Designing a minibinder against an acidic site on a cupin domain

This site asks a binder to cover a surface crowded with carboxylates, interrupted by arginines and offering little hydrophobic area. Such groups are comfortable in water, and burying them is costly unless they find new partners. The target was a cupin type-2 domain-containing protein from Eggerthellaceae, and the binder was a helical chain of 70 residues. All structures and binding outcomes here were computed, and none was measured in an assay.

Target sequence: MPVYKNRETQRVEKVNGGEGFMIRDRLLSEEKIAEVGGKCTYISQITVEPASSLGIHKHEGECELYFVTSGKALYTENDVEYEVVPGDAMLCESGSTHGIKNASDTEPLTFVAVIMQDPE

Starting binder: FGERTLTREELARLARYFEAELRRAGASEHTIRGYLRIAARMRREGQPGRSILKVVEILIEKARRAYRRQ

In the starting model, the binder's second helix lay against target Thr41, Gly61, Glu62 and the tail from Asp118 to Glu120. Its third helix lay along the target helix carrying Glu30, Glu31, Ala34 and Glu35. Each design was made from the best one so far, called the baseline, and compared with it.

1. Tyr35 to Phe with Ile38 to Leu made predicted binding far weaker. Binder Tyr35 had made no lasting contact, while Ile38 had rested on target Thr41. The variant could not be placed reliably. Moving the branch point at 38 may have spoiled the fit, but the lost hydroxyl at 35 could also have mattered.

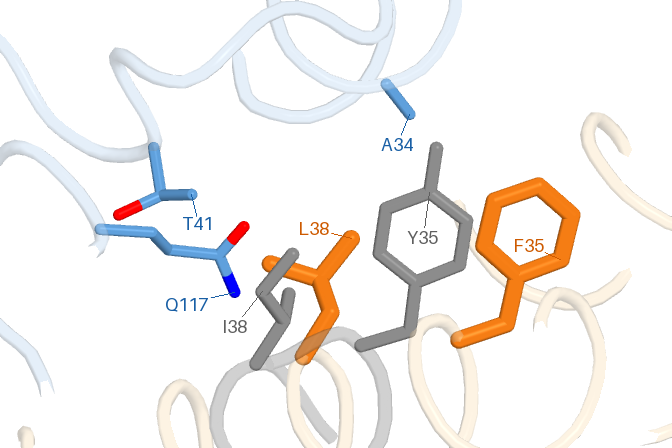
Ile38 to Leu and Tyr35 to Phe near target Ala34, Thr41 and Gln117, with old side chains gray, new ones orange and target residues blue. Here and below, any dashes link polar atoms that lie close in one sampled model; the text goes by what most predictions agree on, which may be fewer bonds.

2. The predicted effect of Ser28 to Lys with Val55 to Lys was to reduce binding. Binder Ser28 had hydrogen-bonded to target Glu120, and Lys28 found no regular partner. Val55 had packed against target Glu30 and Glu31, whereas Lys55 formed a salt bridge with Glu31, and the binder sat differently. Adding positive charge was apparently not enough to replace the original fit.

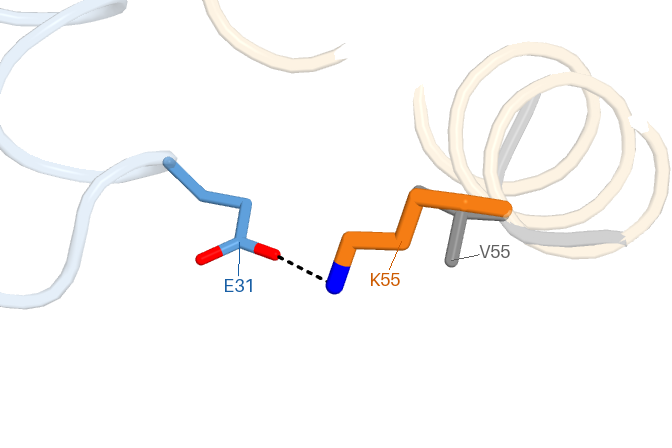
Val55 to Lys beside target Glu31, with the old binder laid onto the new pose.

3. Relative to the baseline, Arg8 to Glu with Gln47 to Leu was predicted to bind better. Binder position 8, in the first helix, stayed out of contact. In the loop after the second helix, Leu47 gave up the glutamine's hydrogen bond to target Glu30 but packed against both Glu30 and Arg26, plausibly using their aliphatic stems as a hydrophobic surface. New hydrogen bonds joined binder Arg37 to the target's Glu60 backbone, the binder's Glu45 backbone to target Gln10, and binder Ser51 to target Glu31. Binder Lys62 lost its bond to the target's Ala34 backbone. Both mutations were carried forward.

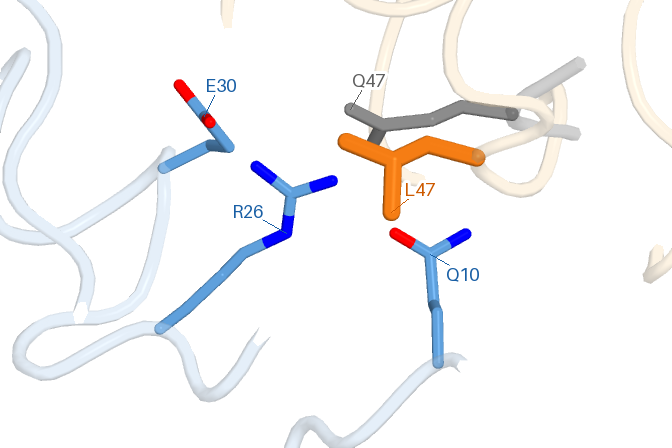
Gln47 to Leu with target Gln10, Arg26 and Glu30.

4. The design with Tyr35 to Arg and Tyr67 to Leu outperformed the baseline in predicted binding. Neither binder tyrosine had held a steady contact, and Leu67 made none either. Arg35, however, hydrogen-bonded to target Gln117. A long, positive donor seems suited to this acidic neighbourhood, although its contribution was not separated from that of Leu67. This became the new baseline.

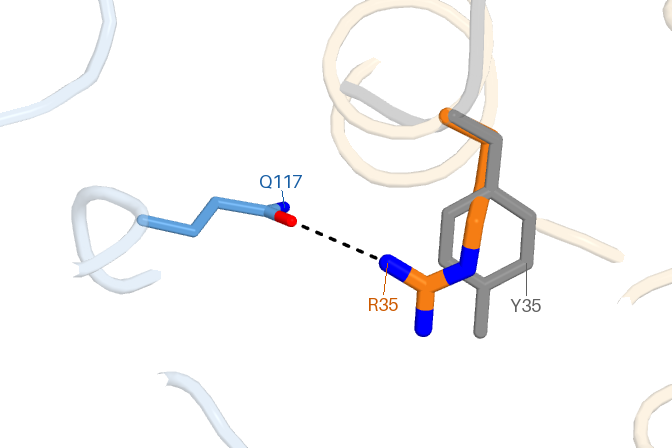
Tyr35 to Arg with target Gln117.

5. With His30 to Asn and Val55 to Lys swapped in, the binder ended up far weaker in the prediction. Binder His30 had hydrogen-bonded to the backbone of target Asp118 and Pro119, and lain against both and Glu120. Val55 had covered target Glu30 and Glu31. No convincing complex emerged. Asparagine can donate hydrogen bonds but lacks the ring's packing surface, and Lys55 had already appeared in a weaker design, so either could have been responsible.

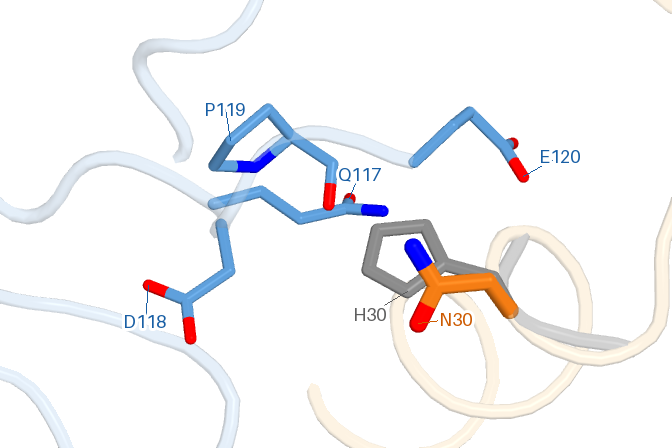
His30 to Asn near target Gln117, Asp118, Pro119 and Glu120, with the variant laid onto the earlier pose.

6. Arg37 to His with Lys62 to Ala made computed binding weaker. Binder Arg37 had formed a salt bridge with target Glu62, packed on Gly61 and hydrogen-bonded to the Glu60 and Gly61 backbone. Binder Lys62 had bonded to the target's Glu35 backbone and touched Gly37. Neither replacement kept a stable contact, presumably because both lacked the reach and dependable positive charge of the originals.

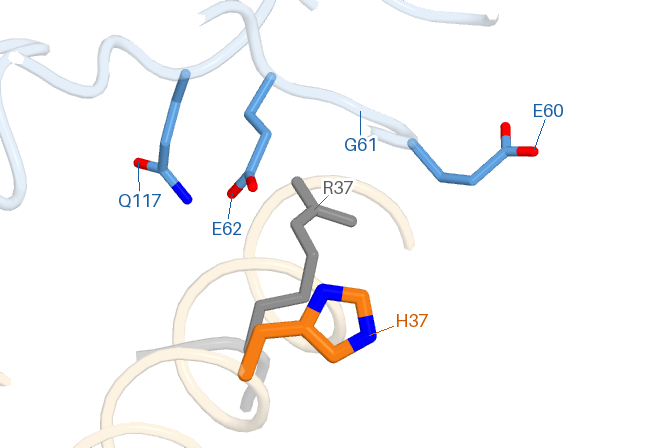
Arg37 to His with target Glu60, Gly61, Glu62 and Gln117.

7. Ser28 to His with Glu45 to Tyr sharply reduced predicted binding. Binder Ser28 had bonded to target Glu120. Binder Glu45 had packed against target Arg24 and formed a salt bridge with Arg26, despite lying near the like charge of Glu30. The variant's position was uncertain. Tyrosine would remove that repulsion but also the salt bridge, and both new rings may have been too bulky.

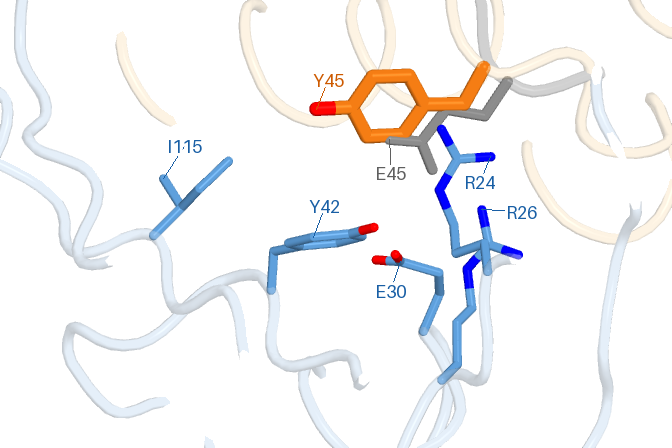
Glu45 to Tyr among target Arg24, Arg26, Glu30, Tyr42 and Ile115.

8. Against the baseline, Arg37 to Leu, Lys54 to Pro and Lys62 to Ser were together expected to bind far worse. No dependable arrangement was found. Leucine could not replace the binder arginine's polar bonds to the target's Glu60 to Glu62 stretch, and serine was probably too short to reach the target's Glu35 backbone. Binder Lys54 had leaned on target Glu31, and proline there also risked distorting the third helix.

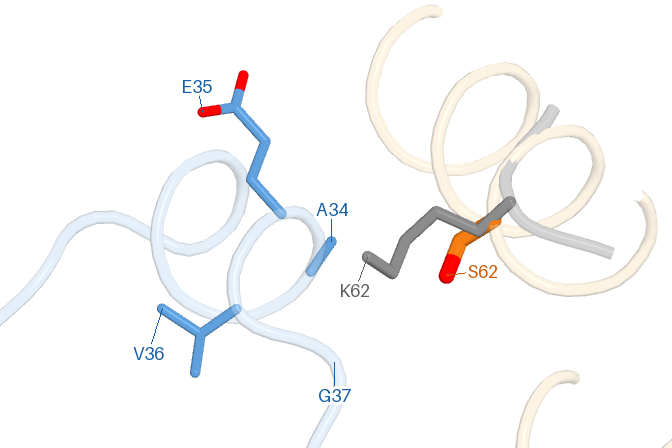
Lys62 to Ser near target Ala34, Glu35, Val36 and Gly37, with the variant laid onto the earlier pose.

9. The combination of Leu47 to Phe and Lys54 to Met fell far below the baseline in the prediction. Binder Leu47 had fitted against target Arg26 and Glu30, and Lys54 against target Glu31. The modelling no longer settled on a clear complex. A rigid ring may have been too large at 47, while methionine kept much of lysine's length but removed a positive charge beside an acid.

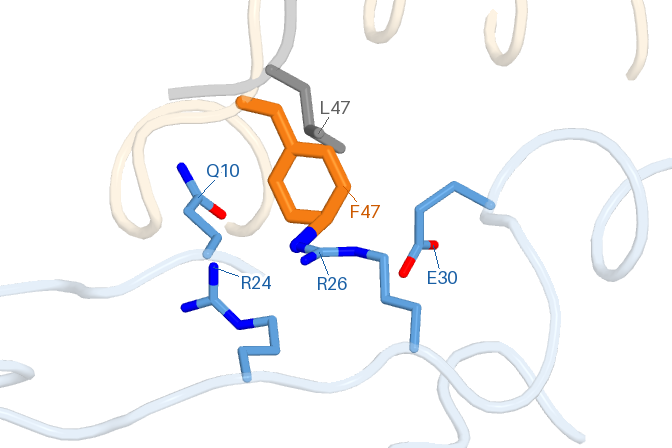
Leu47 to Phe with target Gln10, Arg24, Arg26 and Glu30.

10. Bringing in Arg35 to Glu and Arg41 to Gln left a much weaker predicted binder. Binder Arg35 had bonded to target Gln117. Binder Arg41, though close to the positive target Arg26, had formed a salt bridge with Glu30, hydrogen-bonded to the Thr41 backbone and packed against Tyr42. The variant had no well-defined placement, plausibly because it lost two positive charges and gained a negative one opposite an acidic surface.

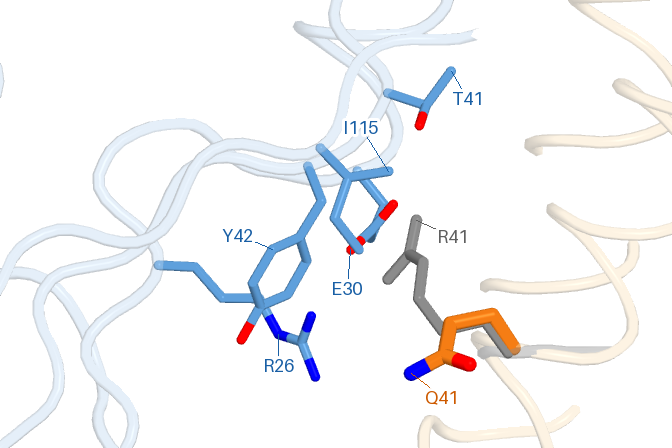
Arg41 to Gln near target Arg26, Glu30, Thr41, Tyr42 and Ile115, with the variant laid onto the earlier pose.

11. Arg41 to Phe with Leu59 to Ile made modelled binding far weaker. No trustworthy pose remained. Phenylalanine might pack against target Tyr42, but could supply neither the arginine's salt bridge to target Glu30 nor its backbone hydrogen bond. Binder Leu59 had rested on target Ala34, and the differently branched isoleucine may have added to the loss.

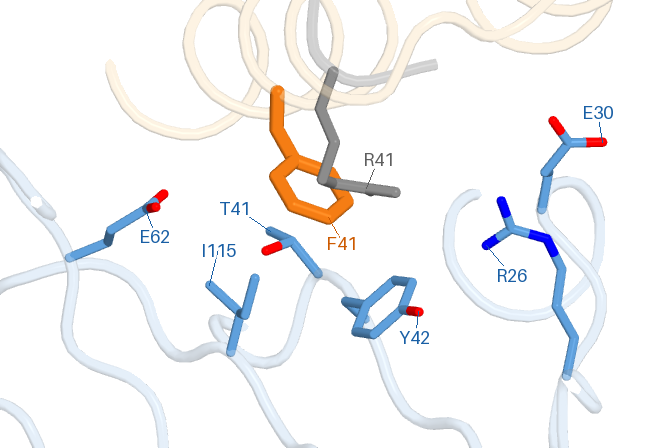
Arg41 to Phe among target Arg26, Glu30, Thr41, Tyr42, Glu62 and Ile115.

12. The computed effect of His30 to Arg, Arg35 to Phe and Ser51 to Tyr was a large drop in binding. Binder His30 had held the target's tail, Arg35 had bonded to target Gln117, and Ser51 had only grazed target Glu31. The variant's docking was unresolved. Arginine may not have reproduced the histidine's compact fit, phenylalanine had no side-chain donor, and tyrosine may have crowded position 51.

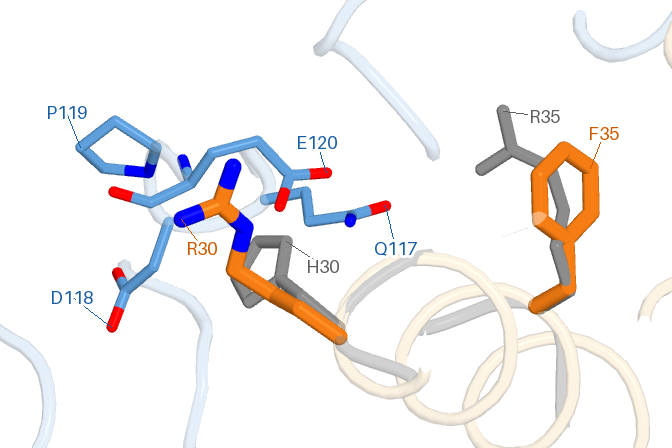
His30 to Arg and Arg35 to Phe near target Gln117, Asp118, Pro119 and Glu120, with the variant laid onto the earlier pose.

13. Compared with the baseline, Arg41 to Phe with Val55 to Arg was predicted to bind far worse. Again no reliable complex formed in the model. Binder Arg41 and Val55 had both contacted target Glu30, one by charge and the other by packing. The binder's net charge was unchanged, which suggests that the placement and shape of these side chains mattered.

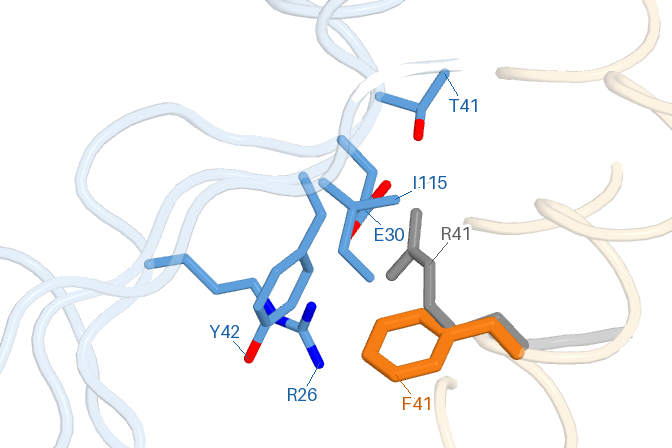
Arg41 to Phe near target Arg26, Glu30, Thr41, Tyr42 and Ile115, with the variant laid onto the earlier pose.

14. The design carrying Glu45 to Tyr and Ile58 to Tyr underperformed the baseline by a wide predicted margin. Binder Glu45 had paired with target Arg26, and Ile58 had nestled among target Glu31, Ala34 and Glu35. The binder could not be positioned with confidence. The missing salt bridge was a possible cause, as in design 7, and so was a large ring between the two helices.

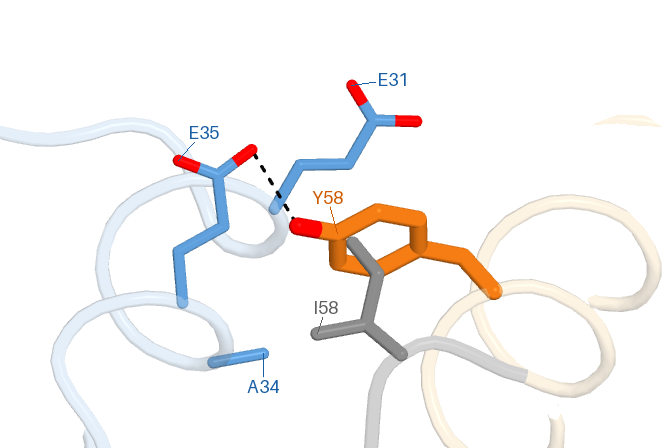
Ile58 to Tyr with target Glu31, Ala34 and Glu35.

15. With Ile38 to Thr and Val55 to Pro in place, the binder came out much weaker in the computation. Binder Ile38 had packed against target Thr41, and Val55 against target Glu30 and Glu31. No credible pose was obtained. Threonine kept the β-branch but made that contact more polar, and proline, lacking a backbone NH, probably disturbed the third helix.

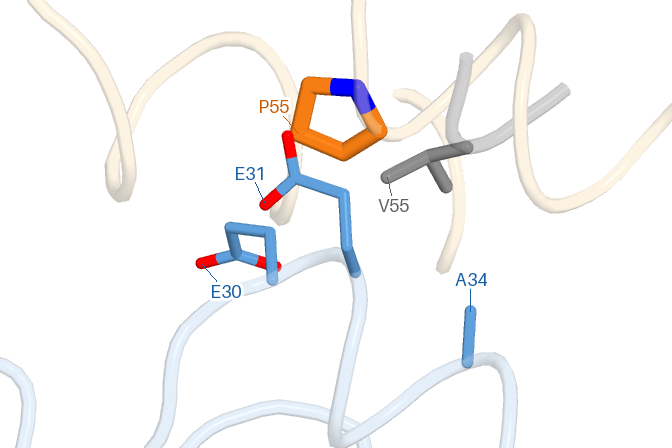
Val55 to Pro near target Glu30, Glu31 and Ala34, with the variant laid onto the earlier pose.

16. His30 to Asp with Ile58 to Val made predicted binding far weaker. Binder Asp30 kept none of the histidine's contacts with the tail, and was likely repelled by target Asp118 and Glu120. The shorter Val58 still touched target Ala34 and Glu35 but no longer Glu31. The loss at 30 looked the more serious, though the two were not tested apart.

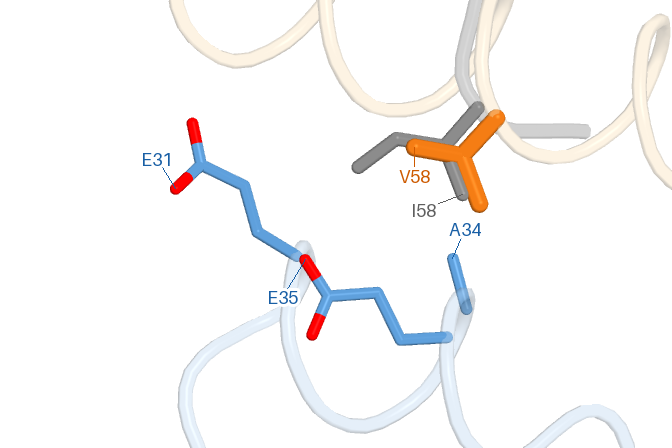
Ile58 to Val with target Glu31, Ala34 and Glu35.

17. The predicted effect of Phe18 to Met, Ile38 to Val and Leu59 to Tyr was to improve binding. Binder position 18, in the first helix, remained out of contact. Val38 still packed on target Thr41, and Tyr59 on target Ala34. Binder Val55 now reached that alanine too, and Lys62 regained its hydrogen bond to the alanine's backbone. The third helix may have seated more closely, but the contacts did not reveal which mutation was responsible. All three were kept.

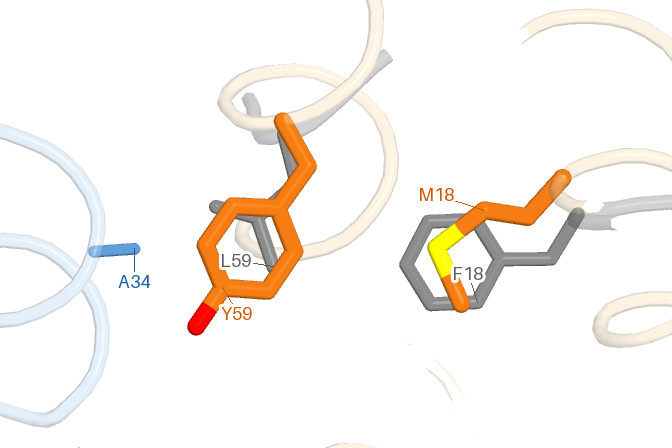
Leu59 to Tyr and Phe18 to Met, shown with target Ala34.

Design 17 was the best overall, with a confidently modelled interface and far better predicted binding than the start. It carried Arg8 to Glu, Phe18 to Met, Tyr35 to Arg, Ile38 to Val, Gln47 to Leu, Leu59 to Tyr and Tyr67 to Leu.

Final binder: FGERTLTEEELARLARYMEAELRRAGASEHTIRGRLRVAARMRREGLPGRSILKVVEIYIEKARRALRRQ

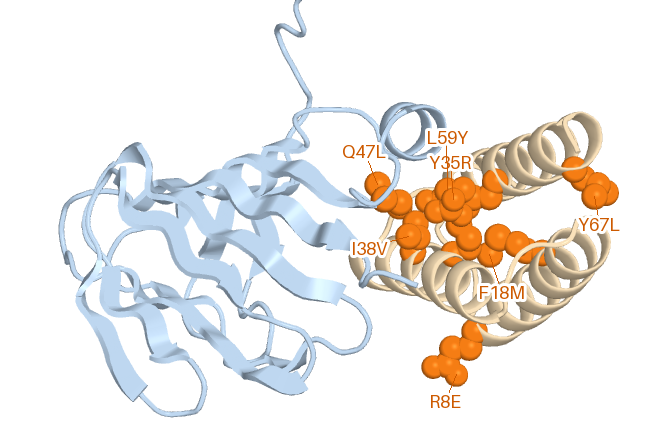
The whole final complex, with the target pale blue, the binder pale orange and side chains that differ from the start as orange spheres.

Because mutations always came in groups, the preferences at individual positions are inferences. The predictions favored long, positive donors at binder 37, 41 and 62: Arg37 for target Gly61 and Glu62, Arg41 for target Glu30 and the Thr41 backbone, and Lys62 for the target's Ala34 and Glu35 backbone. Binder Arg35 accompanied a gain, although in the final model it was Arg37 that bonded to target Gln117. Binder Glu45 answered target Arg24 and Arg26, while binder Ser28 and His30 held the target's tail.

For packing, the predictions favored a β-branched hydrophobe at binder 38 against target Thr41, and Leu47 across target Arg26 and Glu30. Binder Met42, Lys54, Val55, Ile58 and Tyr59 covered the target's acidic helix, with Ser51 bonding to its Glu31. They argued against prolines in the binder's third helix, acids at 30 or 35, rings at 41, 45, 47 or 58, and long cations in place of Val55. What they favored for this target was charge set opposite specific partners, with closely fitting nonpolar groups over its Ala34 and the stems of its charged residues.